# A minibinder against a pentapeptide repeat protein

The target was a pentapeptide repeat-containing protein from Paenibacillus. Its binding site consisted mostly of loops, with short stretches of strand and helix, and mixed aromatic side chains with charged ones.

Target sequence: MLQDKEITVNELLGYIRSGQKNFCRIEVLDIGEVKGEVCDDIVFKECGMAVDFSGSSFRNAKFIDCNIKTCSFKNTDLTNAEFIGNGVCSVEFYNAQIEGILFQNNYWHGFELTQEDIMRMVREEFYVE

Starting binder, 63 residues: RRRYPKMKPREYTEKELELQKRSAIFFMKLKPGDKALNAAARYLLATGNFDDDDDDDDDDLFR

Predicted complex (target, then binder):
Amino acid sequence: MLQDKEITVNELLGYIRSGQKNFCRIEVLDIGEVKGEVCDDIVFKECGMAVDFSGSSFRNAKFIDCNIKTCSFKNTDLTNAEFIGNGVCSVEFYNAQIEGILFQNNYWHGFELTQEDIMRMVREEFYVE
Amino acid sequence: RRRYPKMKPREYTEKELELQKRSAIFFMKLKPGDKALNAAARYLLATGNFDDDDDDDDDDLFR
């Protein structure tokens, strides 16, 4: 378990590629990309990050009590993932695979988003004409 | 009170500022009948003050 650290996106990528699954109270200080990576079964608890995860796999992953403002999960596999208690301001979910997703107690600027909301959010990109 | 951490302050990139604006527009379209959410989204767009999501106190402006 990795805990109580401030790291860079490059360090995060290195941990993921090394097989680290459990991250607790980790703050990713910079912005960056973790695209096309296999992050299945990963657990982020009480973490903060602004990472572009587009195209990555997060099957059975958990985001618990995290601040993920401006992260992107576009075109990700979120099958059976859990998002519980998170700040999700400006988080993109367009074209994510959400079969079996658990989406509870996530907030956009103080407004709670629901399971019904995530089902609609995957269908429309922010850049809609 | 929300349980997720506050991030350390940093400058938003131009791309992030655009994403935040588009997110506000997106939710106005997603929830057109939610007057409180729409008022909050309009306020965010008008002021550019997207940082107040780190404030965990209720604000009647967004209610």

All structures and outcomes here were computed predictions, untested by experiment. Each variant was made from the running best and compared with it, and its mutations were carried forward only where stated.

## The first helix and the loop after the second

When leucine was put in place of Glu18 and asparagine in place of Phe26, predicted affinity held. Position 18 only grazed target Tyr127 with either side chain. Phe26 had rested against target Met121, Glu124 and Phe126, whereas the smaller, polar asparagine reached only Phe126. In this pairing, the ring seemed dispensable.

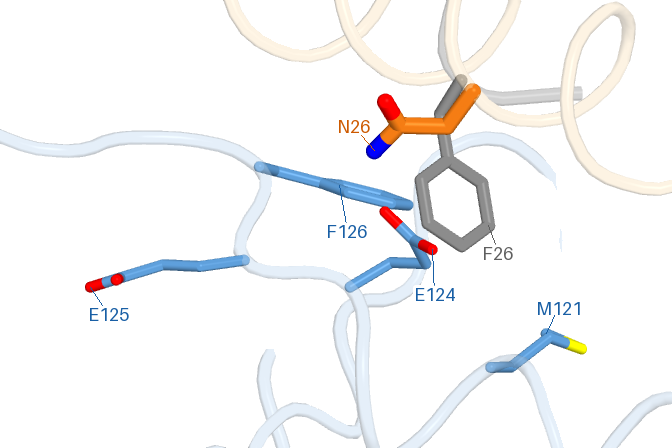
Asparagine (orange) in place of Phe26 (gray), with target Met121, Glu124 and Phe126 (blue). Dashes in these pictures mark polar contacts in a single prediction; the text follows the consensus of the predictions, so the two can differ.

In the predictions, tyrosine in place of both Phe50 and Phe62 appeared neutral. Position 50 hydrogen-bonded to target Lys69 through its backbone, which tyrosine did too, and position 62 had no stable partner before or after. The added hydroxyls evidently had little to do.

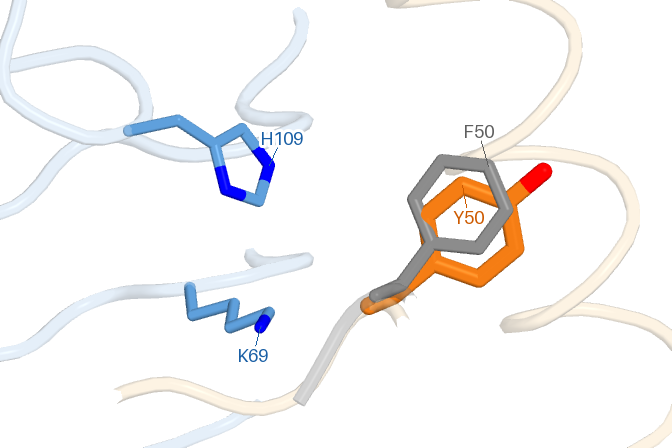
Tyrosine in place of Phe50, with target Lys69 and His109.

## The helices at the target's aromatic loops

Modeling suggested that, with histidine in place of Phe26 and phenylalanine in place of Leu37, the binder lost much of its affinity. No reliable bound arrangement emerged. Leu37, in the second helix, had fitted against target Trp108 and Phe111. Since position 26 had tolerated asparagine, crowding at 37 was a plausible cause, though the mutations were not separated.

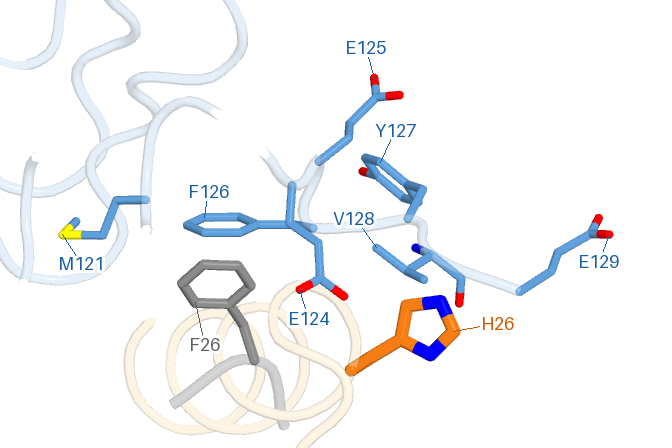
Histidine in place of Phe26, laid onto the earlier pose, with target Met121, Glu124 and Phe126.

When glutamate was put in place of Tyr12 and tryptophan in place of Ala41, predicted affinity fell sharply. The binder could not be placed with confidence. Tyr12 had hydrogen-bonded from its loop to target Lys69, and Ala41 had brushed target Trp108. Either losing that bond or forcing a large ring into an alanine's space might have been responsible.

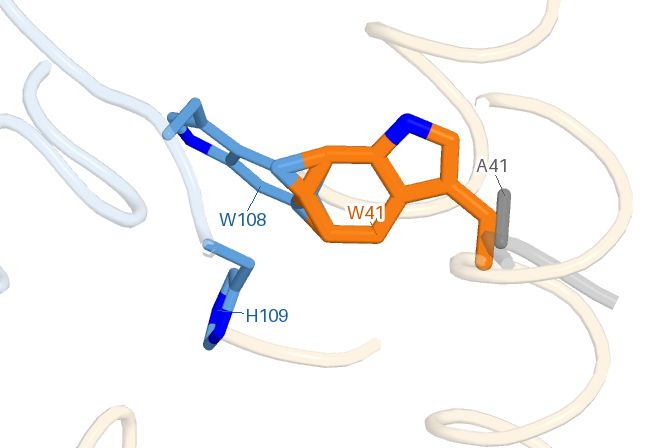
Tryptophan in place of Ala41, with target Trp108 and His109.

As computed, tyrosine in place of Ala40 appeared to leave binding about the same. The ring kept alanine's contact with target Phe111 and also reached target His109, while binder Asp53 stopped packing against target Lys69. The broader contact brought no evident benefit.

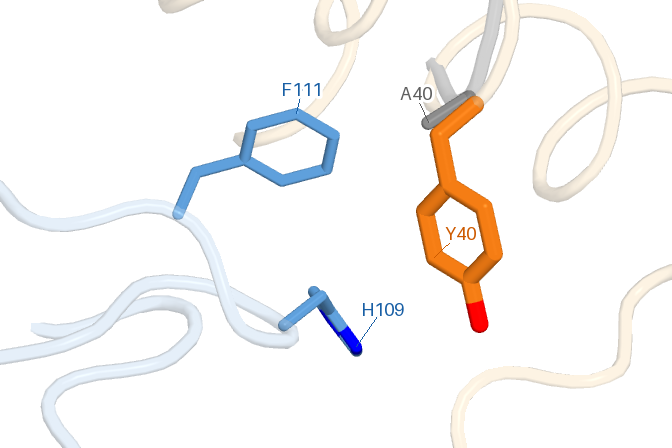
Tyrosine in place of Ala40, with target His109 and Phe111.

Modeling indicated that, with asparagine in place of Leu19 and phenylalanine in place of Leu30, the binder lost a great deal of affinity. Its position on the target became uncertain. In the first helix, Leu19 had lain against target Thr70, Ser90, Glu92 and Phe126, and Leu30 against target Arg120. A polar amide may have suited the former site poorly, or a rigid ring the latter.

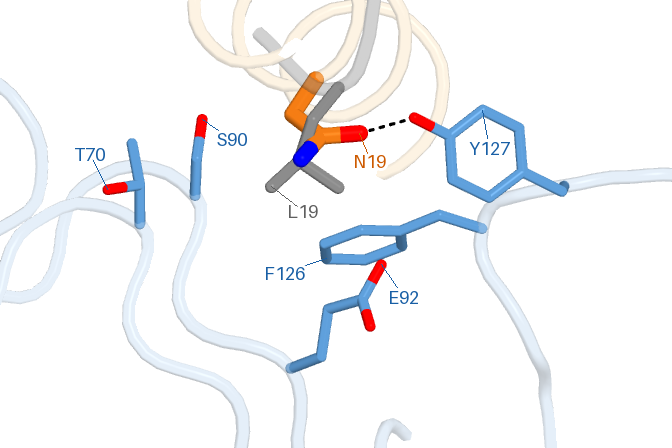
Asparagine in place of Leu19, with target Thr70, Ser90, Glu92 and Phe126.

## The N-terminal loop and the acidic third helix

With alanine in place of Met7 and isoleucine in place of Phe62, predicted affinity dropped steeply. The model found no dependable complex. Met7 had stretched across target Glu27, Gly48, Met49 and Asn67, a span that a methyl group could hardly cover. Because Phe62 had lacked a lasting contact, the loss of methionine was the likelier, though unproven, cause.

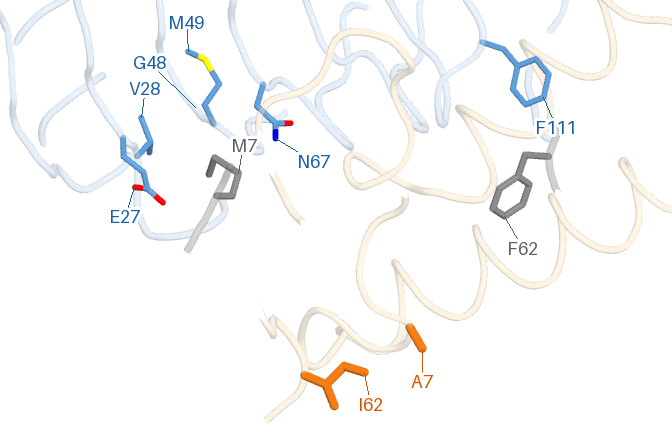
Alanine in place of Met7 and isoleucine in place of Phe62, laid onto the earlier pose, with target Glu27, Met49, Asn67 and Phe111.

In the calculations, valine in place of Asp58 appeared to boost binding, and this variant became the running best. The aspartate had made no persistent contact, whereas valine settled against target His109. Binder Asp55 gained a hydrogen bond to that histidine and binder Asp59 met target Gly110, while binder Asp53 gave up target Cys89 and its salt bridge to target Lys69. A nonpolar side chain amid the aspartates probably helped seat the third helix on this loop.

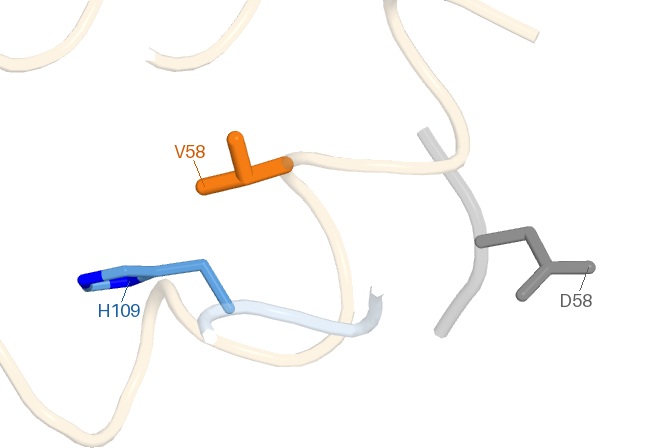
Valine in place of Asp58, with the old binder laid onto the new pose beside target His109.

## From target Trp108 to the edges of the site

Modeling suggested that, with valine in place of Phe27 and arginine in place of Lys29, the binder gained affinity. Both mutations were carried forward. Phe27 had touched target Trp108, Leu113 and Met121, and valine kept only Trp108. Arginine formed a salt bridge with target Glu124, where lysine had found no regular partner. Along the same helix, Gln20 and Ser23 gained hydrogen bonds to target Lys69 and Ser90 respectively, and binder Leu30 reached target Asp117. These gains may have outweighed the lost packing, but neither mutation could be credited alone.

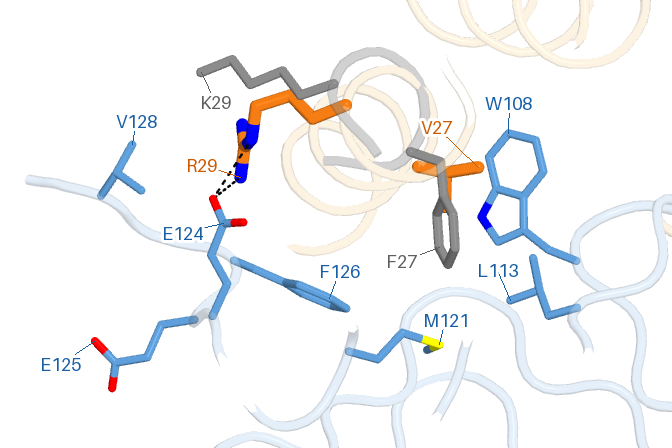
Valine in place of Phe27 and arginine in place of Lys29, with target Trp108, Leu113, Met121 and Glu124.

When serine was put in place of Tyr4 and glutamine in place of Leu30, predicted affinity fell heavily. The tyrosine had covered target Asp65, Cys66, Asn67, Asn86 and Gly87, and serine held none of them. Glutamine kept the backbone hydrogen bond to target Arg120 and added a bond to target Glu124, but lost leucine's packing against target Asp117, Arg120 and Met121. Both mutations removed nonpolar surface, so either could have contributed.

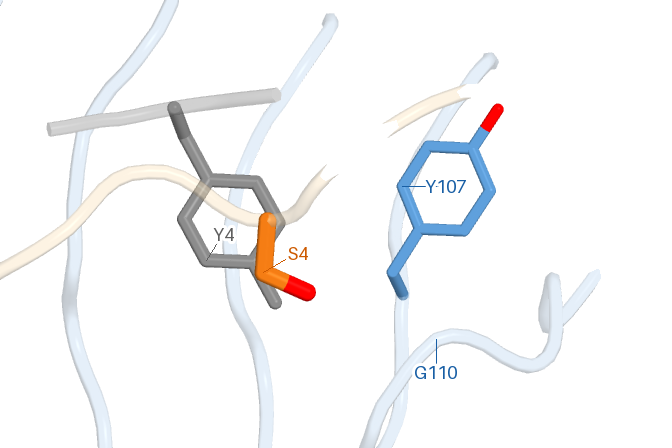
Serine in place of Tyr4, with the old binder laid onto the new pose and target Tyr107 and Gly110 shown.

As modeled, arginine in place of Lys6 and valine in place of Leu44 appeared to compromise binding severely. Position 6 merely skimmed target Asn67 in both forms. Leu44 had pressed against target Trp108 and His109, whereas valine reached neither, and binder Ala24 also lost Trp108. The shorter side chain at 44 was the more probable cause.

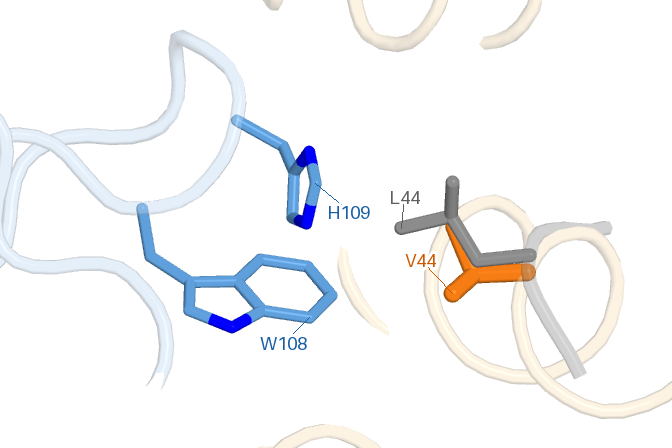
Valine in place of Leu44, with target Trp108 and His109.

## The first helix along the target's C-terminal region

Modeling indicated that, with histidine in place of Arg3 and isoleucine in place of Leu19, affinity rose. Both mutations entered the running best. Histidine lightly touched target Asp65, where arginine had held no contact. Isoleucine, branched closer to the backbone, exchanged leucine's target partners Thr70, Ser90 and Phe126 for Tyr127. Binder Lys15 also met that tyrosine and formed a salt bridge with target Glu129, although binder Gln20 lost its bond to target Lys69. Together, the mutations may have improved the hold on the target's tail.

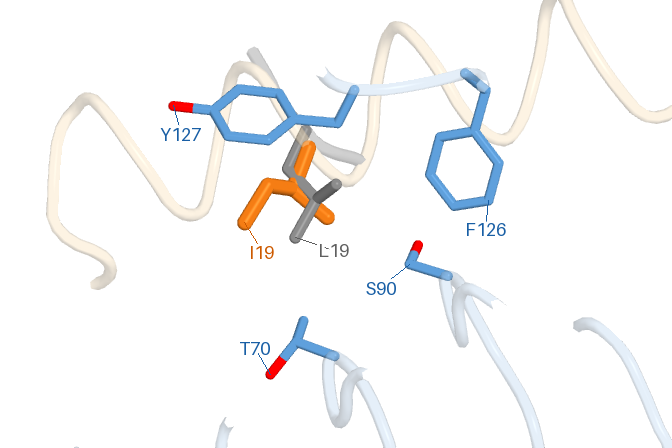
Isoleucine in place of Leu19, with target Thr70, Ser90, Phe126 and Tyr127.

When arginine alone was put in place of Leu30, predicted affinity fell sharply. Arginine still lay against target Arg120 and gained a salt bridge to target Glu124, but the backbone hydrogen bond and the packing against target Asp117 and Met121 disappeared. Binder Lys15 also lost its salt bridge. Despite its charges, this target helix apparently preferred a compact nonpolar partner.

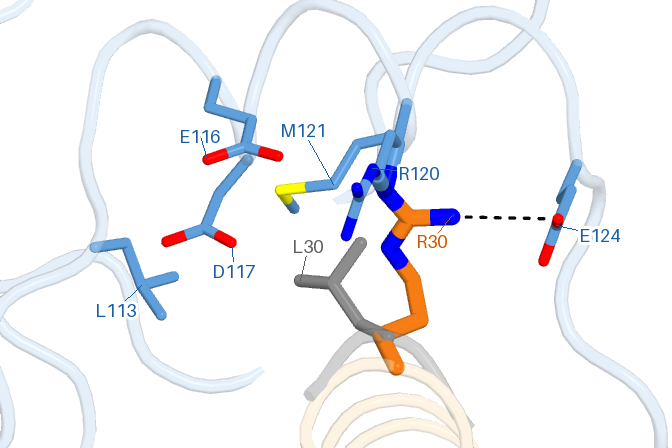
Arginine in place of Leu30, with target Asp117, Arg120, Met121 and Glu124.

In the predictions, glutamate in place of Phe26 and serine in place of Asp56 appeared to weaken binding greatly. No trustworthy placement was obtained. Asp56 had scarcely met target Gly110, whereas Phe26 had adjoined target Glu124. Given the earlier tolerance of neutral asparagine, charge repulsion was a more plausible explanation than loss of the ring alone.

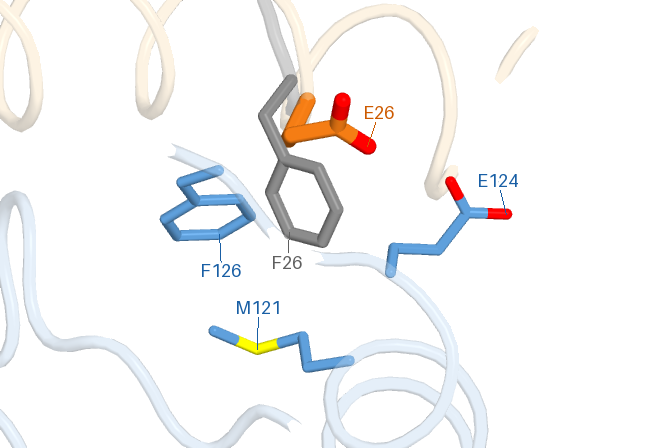
Glutamate in place of Phe26, with target Met121, Glu124 and Phe126.

## The loops bearing target Thr70 and His109

Modeling suggested that, with histidine in place of Gln20 and tyrosine in place of Ala40, the binder lost much affinity. Histidine kept glutamine's contact with target Thr70 and hydrogen-bonded to target Ser90. Tyrosine left target Phe111 for Trp108 and His109, hydrogen-bonding to the latter. Contacts shifted elsewhere too, and losses such as the salt bridge from binder Arg29 may have outweighed the new bonds.

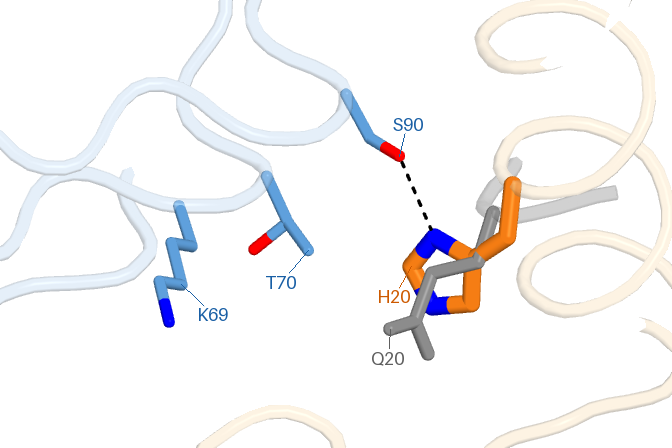
Histidine in place of Gln20, with target Lys69, Thr70 and Ser90.

When tyrosine alone was put in place of Ala40, predicted affinity fell, though less steeply. The ring again traded target Phe111 for Trp108 and His109, with a hydrogen bond to the histidine. The contacts did not clearly explain the decline. This mutation had been neutral in the starting binder, where it kept Phe111, so its effect apparently depended on the surrounding design.

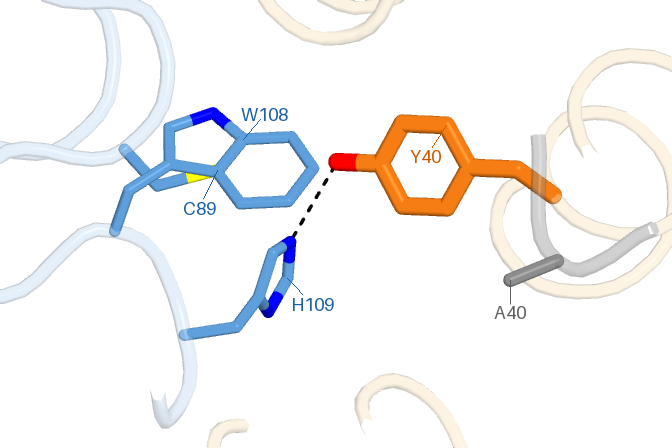
Tyrosine in place of Ala40, with the old binder laid onto the new pose beside target Cys89, Trp108 and His109.

## The whole interface

The best design overall carried His3, Ile19, Val27, Arg29 and Val58. It was predicted to bind far better than the starting binder, and its interface was modeled with confidence.

Final sequence: RRHYPKMKPREYTEKELEIQKRSAIFVMRLKPGDKALNAAARYLLATGNFDDDDDDDVDDLFR

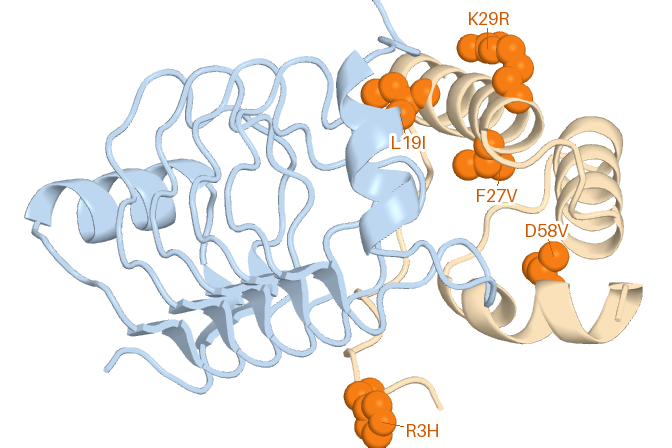
The final complex, with the target pale blue, the binder pale orange and side chains that differ from the start as orange spheres.

The predictions favored a binder that kept Tyr4 and Met7 spread over the target's loops, leucines at 37 and 44 against target Trp108, and Leu30 against the target helix. Of these, only Leu30 was tested alone. They also favored a small nonpolar residue at 58 beside target His109 and alanine at 40 beside target Phe111. Val27 with Arg29, and His3 with Ile19, were favored as pairs, each accompanied by a new salt bridge to a target glutamate.

The changes to avoid, on these predictions, were polar or bulky residues at 30 and tyrosine at 40 in the refined binder. With less certainty, so were shorter side chains at 4, 7 and 44, large rings at 37 and 41, acids at 12 and 26, asparagine at 19 and histidine at 20. A new hydrogen bond or salt bridge did not reliably repay lost packing.